Engineer: The target is UPF0235 protein A3H97_20875, from unclassified Acidobacteriota.

Target sequence: MIRETSTGVDLDVRVIPRAKKSGLGGERDGALVVRLAAPPVDDAANDALIRFLSDLFQRPRQSFRIASGARNRRKRIAIAGLNAAEARARVIGGLRAVKASARA

Starting nanobody, numbered sequentially: EVQLVESGGGLVQPGGSLRLSCTASGMIRNPLFIGWYRQAPGNQRELAATIIGRSNPEYADSVKGRFTISRDKNTVYLQMNSLKPEDTAVYYCHLFLSLSDDDWGEYWGQGTQVTVSS

Predicted structure:
């Protein structure tokens, strides 16, 4: 899921398009589930994914690159200027925020 | 409901070893994060070791090369070698698990004391 690299981290994600609102899901097959309120068109979905991740990790969009799976639901995202500890903390925070906003 | 029980703590001399265990009251499936945190008196709780999904384990710099995290079925282990007085802390097992397609849970153990003293 999250793997430290020489320039940052690699993040494995599984994209679910056409969601009512964008947000983190759990885990599936070793990937972080990301729900996007975007159509399942490759460019639009990839743009929405990068915007979502940029906000989650508080890094500029230029820090993100789709290293593999640009046309697949399962993608590997390279994130520059981020270490694995920071990435884990951001994912945990994002998961907690989703639970906190859910109606009881 | 998942419950975590830690064991394996205790008193040991510097240079000694302990193995911590954390058993979940169910099968650990689809883990987002598996980890051991520790908290020494007067300090904040800090991560010692973690496994993120199917990634390689990560360790705090202070324990790297001495601690090994592993998992076997529904038990998570922390092997602690070459223990130092600075490793004295309460150790907490921490899991984030997927519960269903749209739900996950965060779980903490009760904590187990590790004391390294001559």
């Amino acid at each position: 899921m999250i793997r430290e690299t020489s320039t940052g981290v690699d993040l494995d994600v599984r994209v679910i398009p056409r969601a009512k609102k964008s947000g983190l899901g759990g885990e599936r097959d070793g990937a972080l589930v990301v729900r996007l309120a975007a159509p399942p068109v490759d460019d639009a979905a990839n743009d929405a994914l990068i915007r979502f991740l940029s906000d989650l990790f508080q890094r500029p969009r230029q820090s993100f690159r789709i290293a593999s799976g640009a046309r697949n639901r399962r993608k590997r995202i390279a994130i520059a200027g981020l270490n694995a500890a920071e990435a884990r903390a951001r994912v945990i925070g994002g998961l907690r925020a989703v639970k906190a906003s859910a109606r009881a | 409901e998942v419950q975590l029980v830690e064991s394996g703590g205790g008193l040991v001399q510097p240079g000694g070893s302990l193995r911590l265990s954390c058993t979940a009251s169910g099968m650990i499936r689809n883990p987002l994060f598996i980890g051991w945190y520790r908290q020494a008196p007067g300090n904040q709780r800090e991560l010692a070791a973690t496994i993120i999904g199917r990634s390689n384990p990560e360790y705090a710099d202070s324990v790297k090369g001495r601690f090994t995290i592993s998992r076997d079925k529904n038990t998570v282990y922390l092997q602690m070698n070459s223990l130092k007085p600075e490793d004295t802390a309460v150790y907490y097992c921490h899991l984030f698990l997927s519960l269903s397609d749209d739900d996950w849970g965060e779980y903490w153990g009760q904590g187990t004391q590790v004391t390294v003293s001559s």

Analyst: All structures and binding effects here are predicted from computer-built interfaces, not measured.

Engineer: The first step is N30Q+F33E+D102T, written as N30→Q + F33→E + D102→T. The binder's N30 grazes target E27, F33 rests on target R88, V91 and I92, and D102 forms a salt bridge with target R35. Positive, negative or null for predicted affinity?

Analyst: Negative, most likely. No reliable pose emerges. Putting a charge against V91 and I92 may cost something, but the swaps can't be separated.

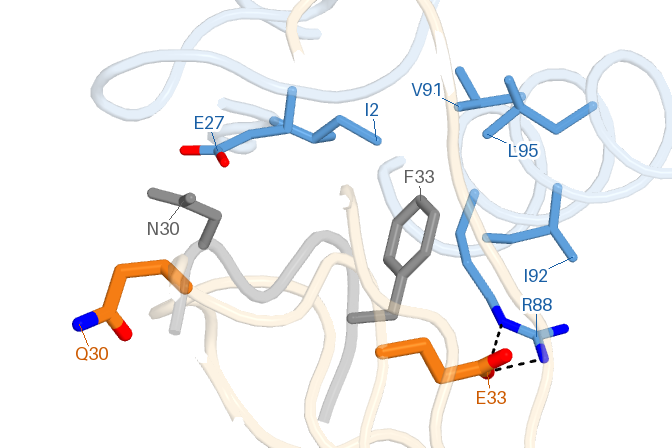
F33→E and N30→Q near target E27, R88, V91 and I92, with old side chains gray, new ones orange and target residues blue. Each close-up shows one of several predicted models, with close polar atoms joined by dashes; only those that persist from model to model count as bonds in the text.

Engineer: D101, in CDR3, pairs with target R28 and hydrogen-bonds through its backbone to target R35. Is D101→E predicted to bind better?

Analyst: Yes, predicted better, and it becomes the working design. E101 keeps the R28 salt bridge, its backbone now bonds to that of target G26, and binder T50 meets target R88. The longer acid probably lets the loop settle without giving up its charge partner.

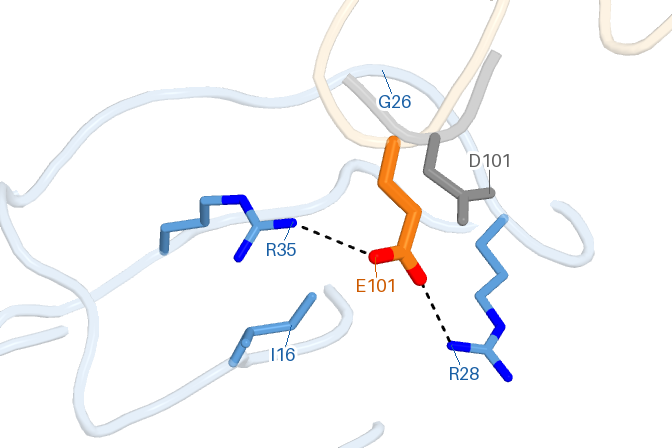
D101→E with target G26, R28 and R35.

Engineer: Next is L32→Y + T50→H + E58→V. L32 lies against target M1, G26 and E27, T50 against R88, and E58 near the like-charged target E4. True or false: predicted binding weakens.

Analyst: True. Y32 additionally reaches the target's L32 and L95 and bonds to the G26 backbone, H50 stays on R88, and V58 touches target A85. These contacts look helpful, so they don't explain the loss.

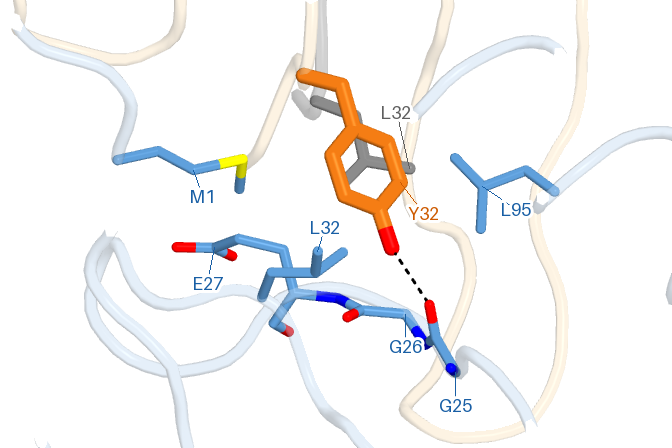
L32→Y with target M1, G26, E27, L32 and L95.

Engineer: How do you rate L32→P + I52→L + D102→R? Binder L32 covers target M1, G26 and E27, I52 touches M1, I2 and R88, and D102 pairs with R35.

Analyst: Strongly negative in the prediction, with no dependable pose. Proline could distort CDR1, and arginine could repel target R35, though neither is tested alone.

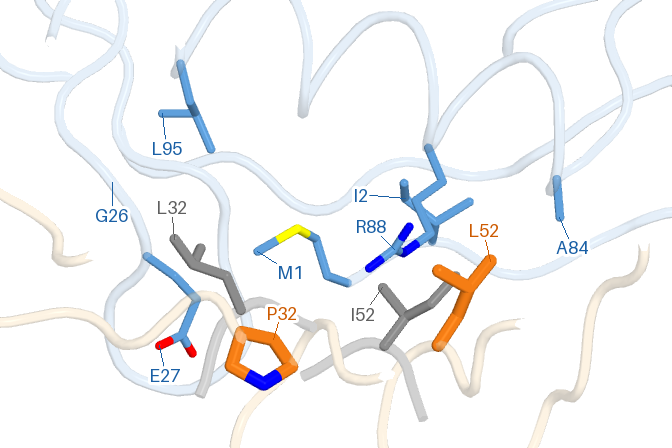
I52→L and L32→P near target M1, I2, G26, E27 and R88.

Engineer: Does L32→K alone, replacing that leucine on target M1, G26 and E27, give a better predicted binder?

Analyst: No, predicted far worse, and the complex can't be placed with confidence. Although the acidic E27 is nearby, this spot seems to need nonpolar packing more than a countercharge.

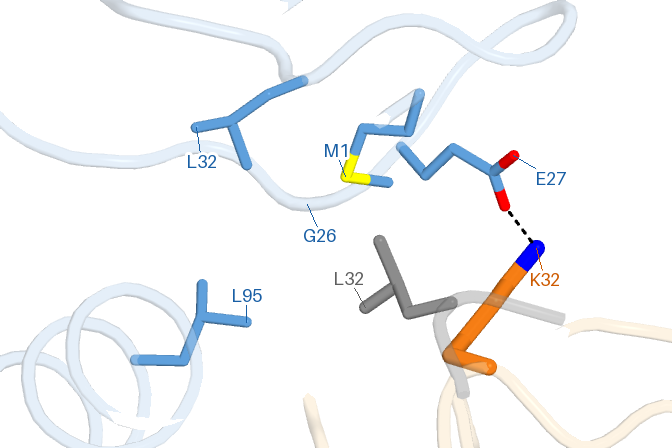
L32→K with target M1, G26, E27 and L95.

Engineer: F33 sits against target M1, R88, V91 and I92. True or false: F33→Y is expected to bind less tightly than the working design.

Analyst: True. Tyrosine keeps R88, V91 and I92 and trades M1 for I2. Its hydroxyl finds no hydrogen-bond partner on the target, so it may be sheltered from water without compensation.

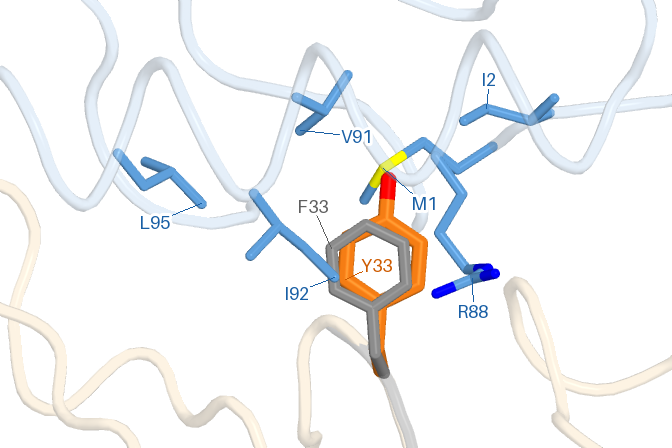
F33→Y with target M1, I2, R88, V91 and I92.

Engineer: Rate S98→R. The serine nestles against target G26 and E27 and hydrogen-bonds to the E27 backbone.

Analyst: Very negative, most likely. The modelled pose becomes uncertain. A residue this close to the target's backbone probably has no room to grow into arginine, whatever the attraction to E27.

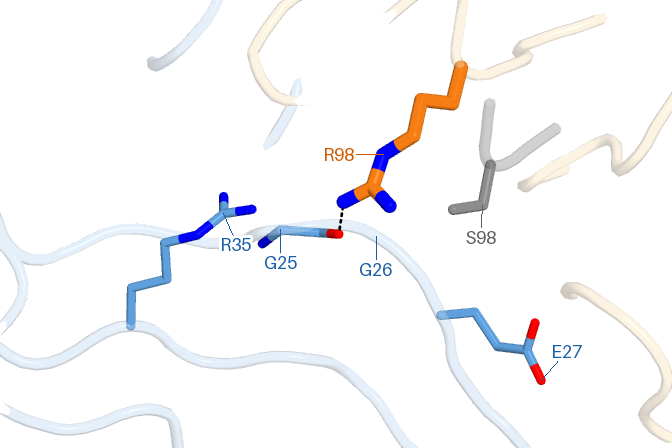
S98→R with target G25, G26, E27 and R35.

Engineer: W104 spans target L24, G25, L95, V98 and K99, with hydrogen bonds to K99 and the L95 backbone. Is W104→Y predicted to be better?

Analyst: No, predicted far worse, without a trustworthy pose. Tryptophan's double ring bridges a target strand and helix, and tyrosine is probably too small to do so.

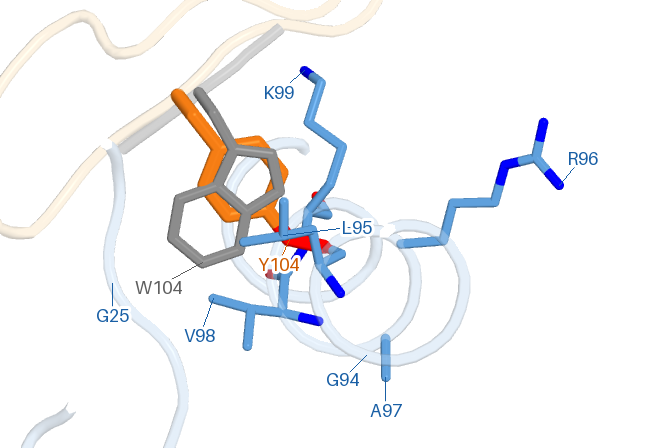
W104→Y with target G25, L95, V98 and K99.

Engineer: S100 only brushes target G26. True or false: S100→D lowers predicted affinity.

Analyst: True. D100 makes no lasting contact, and the neighbouring E101 loses its backbone bond to G26. A residue that hardly meets the target may still help shape the loop.

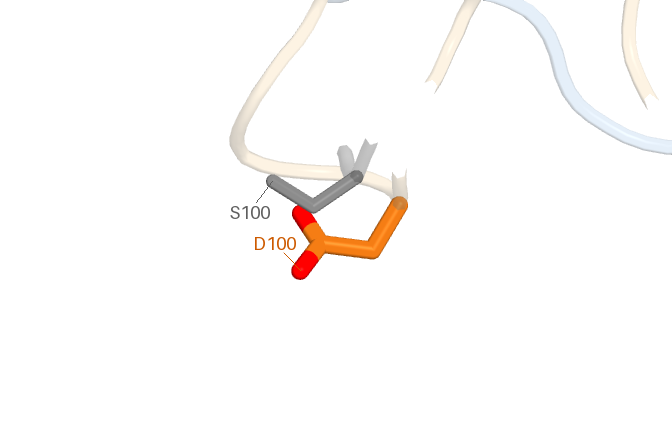
S100→D, with no target residue close enough to be drawn.

Engineer: Now rate L32→F + E58→I. The leucine touches target M1, G26 and E27, and the glutamate sits near target E4.

Analyst: Positive, most likely, and both swaps enter the working design. F32 keeps the old contacts and extends to the target's L32 and L95. I58 lies on target A84 and A85, and E101 picks up target V33. More nonpolar contact and less charge repulsion could both contribute. The similar swaps in step three came with T50→H, which makes that histidine a suspect, though an unproven one.

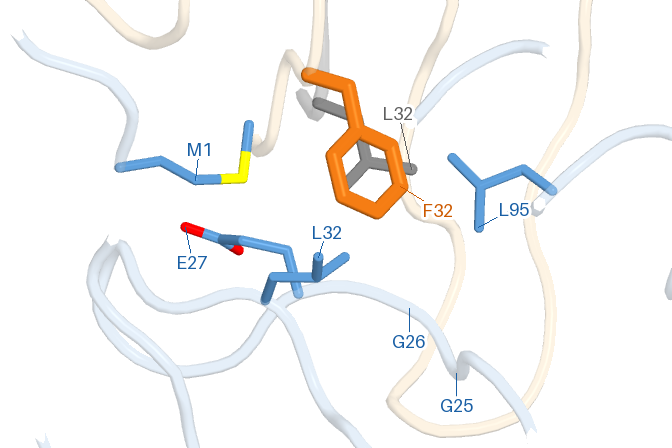
L32→F with target M1, G26, E27, L32 and L95.

Engineer: Is N30→H + W104→Y the better predicted binder? N30 leans on target E27, while W104 covers G25, G26, L95, V98 and K99.

Analyst: No, predicted far worse. H30 gains a hydrogen bond to E27. Y104 holds L95 and K99 but lets go of G25, G26 and V98, and binder F33 loses target M1. The shrunken footprint fits the earlier result for W104→Y alone.

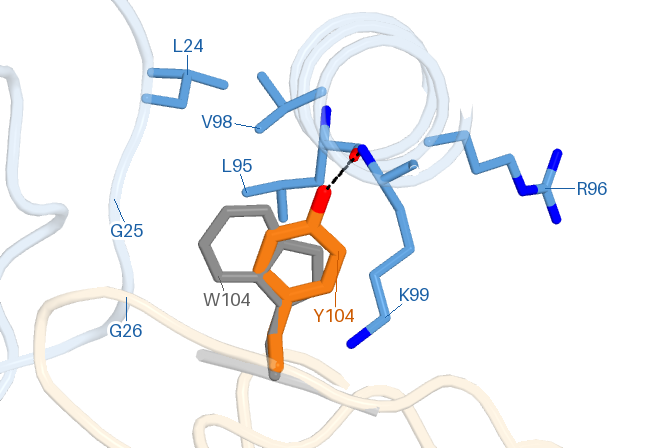
W104→Y with target G25, G26, L95, V98 and K99.

Engineer: Consider F33→E + N56→Y. F33 contacts target M1, I2, R88, V91 and I92, and N56 bonds to the I2 backbone. True or false: predicted binding drops.

Analyst: False; it is predicted to be roughly equal, and the working design stays. E33 forms a salt bridge with R88 and still touches I92. Y56 lies along target R3, E4 and A84, hydrogen-bonding to E4. Elsewhere, binder R29 pairs with target E27 and Y37 bonds to target R96, while F32, T50 and E101 shed some packing. The gains seem to offset the losses, so position 33 can take a charge in this company.

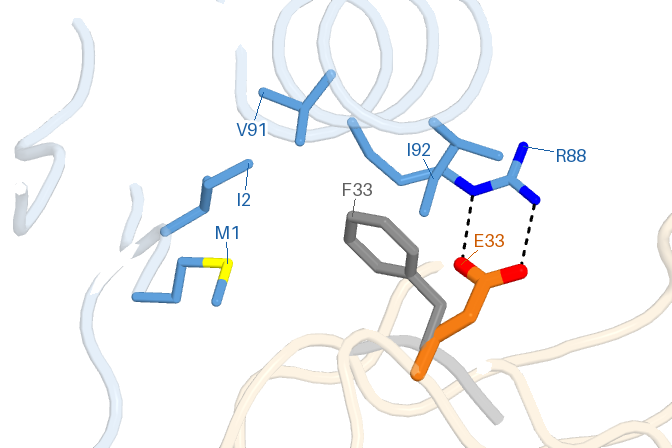
F33→E with target M1, I2, R88, V91 and I92.

Engineer: What is your rating for F33→W + T50→E? F33 has those same contacts, and T50 both touches and hydrogen-bonds to target R88.

Analyst: Strongly negative, most likely. E50 hardly reaches R88 and forms no salt bridge. W33 retains R88, V91 and I92 but loses M1 and I2. Binder E106 gains packing with target R96, but F32 leaves the target's M1, L32 and L95. The larger side chains may crowd their neighbours out of position.

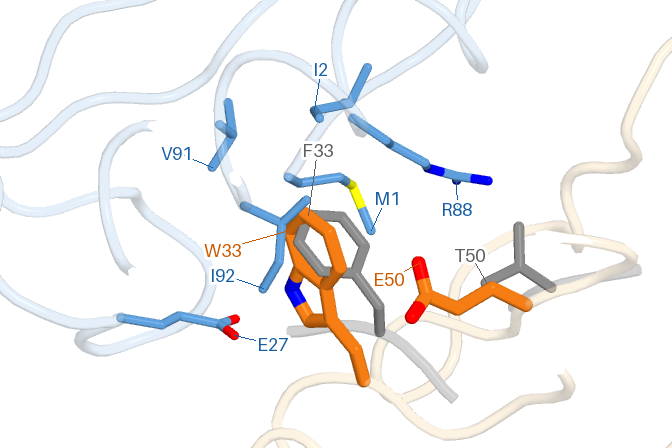
F33→W and T50→E with target M1, I2, R88, V91 and I92.

Engineer: Is N30→Q + F96→M + D102→S predicted to bind better? N30 touches target E27, F96 rests on I92 and L95, and D102 pairs with R35.

Analyst: Yes, predicted better, and all three are carried forward. M96 keeps I92 and L95, Q30 has no stable contact, and S102 just skims target G25 and R35. Binder S98 gains another hydrogen bond to E27, while F32 and L47 lose some packing. Flexible methionine may fit the helix more easily, but no swap can take the credit alone. The R35 salt bridge appears dispensable here.

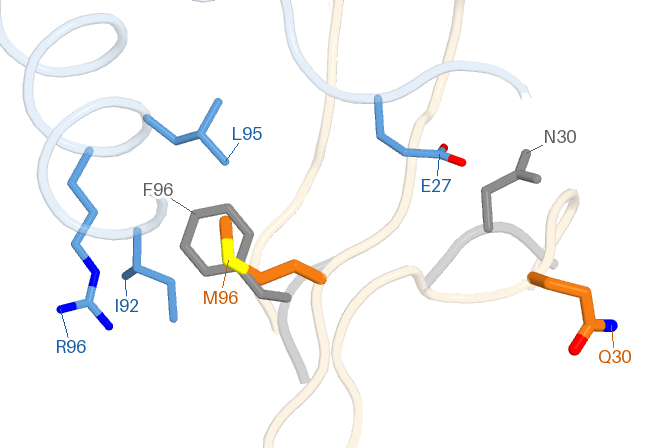
F96→M and N30→Q with target E27, I92, L95 and R96.

Engineer: S98 now bonds to both the backbone and side chain of target E27. True or false: S98→H binds less tightly in the model.

Analyst: True. Histidine keeps only the backbone bond. Together with the arginine result, this suggests that a small hydroxyl suits the spot better than a bulky polar group.

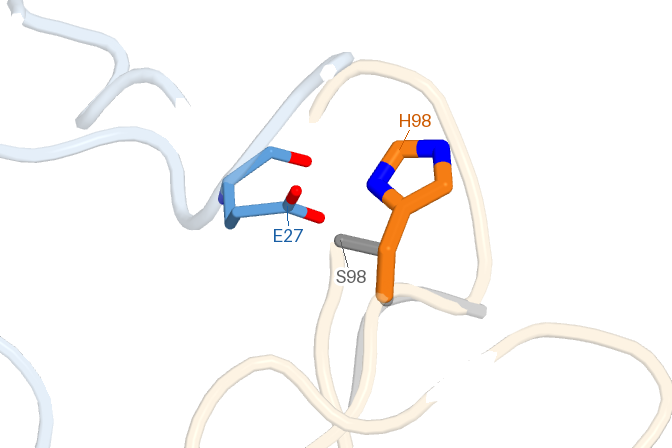
S98→H with target E27.

Engineer: Rate I52→V + I58→W + E101→R. I52 touches target I2 and R88, I58 covers A84 and A85, and E101 pairs with R28.

Analyst: Very negative, most likely. V52 no longer reaches R88. W58 keeps both alanines and bonds to target E4, but binder N56 loses its bond to I2. R101 puts a positive charge beside R28, turning attraction into repulsion, which is a plausible cause though not an isolated one.

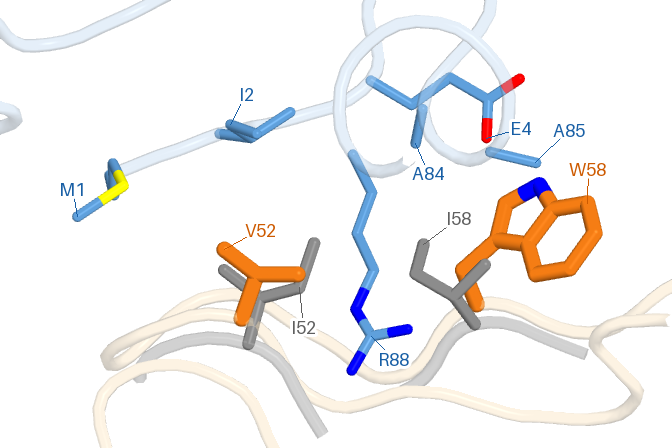
I52→V and I58→W with target I2, E4, A84, A85 and R88.

Engineer: Which design comes out best overall?

Analyst: The one carrying N30→Q + L32→F + E58→I + F96→M + D101→E + D102→S. It is predicted to bind far better than the start, with a confidently modelled interface.

Its sequence: EVQLVESGGGLVQPGGSLRLSCTASGMIRQPFFIGWYRQAPGNQRELAATIIGRSNPIYADSVKGRFTISRDKNTVYLQMNSLKPEDTAVYYCHLMLSLSESDWGEYWGQGTQVTVSS

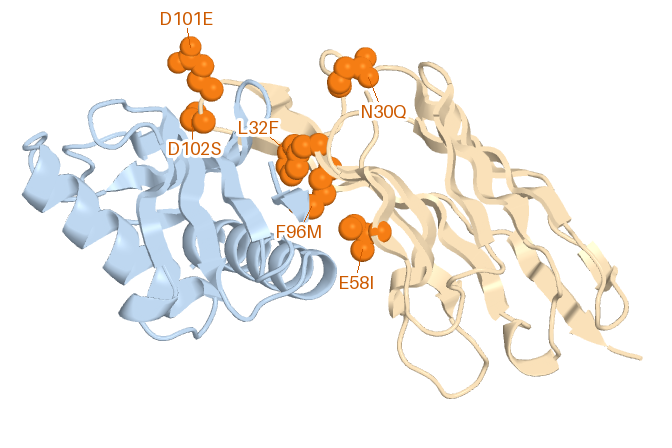
The whole final complex, with the target pale blue, the binder pale orange and side chains that differ from the start as orange spheres.

Engineer: So what does this target want from a binder?

Analyst: The predictions favor nonpolar coverage of its helical face, from A84 to K99. Binder W104 bridges that face and the strand at G25 and G26. F32, F33 and M96 cover the target's M1, V91, I92 and L95, I58 sits on its alanines, and T50, I52 and the framework's Y37 surround its R88.

Around that core, they favor acids at binder positions 101, 103 and 106, facing target R28, K99 and R96, with glutamate preferred over aspartate at 101. A small serine at 98 suits target E27, and N56 bonds to the I2 backbone.

They disfavor tyrosine at 33 or 104, lysine at 32, bulk at 98 and aspartate at 100. Replacing T50 or putting arginine at 101 also looks risky, though those swaps appear only in combinations. An opposite charge nearby is not enough to justify a swap, because the side chain also has to fit.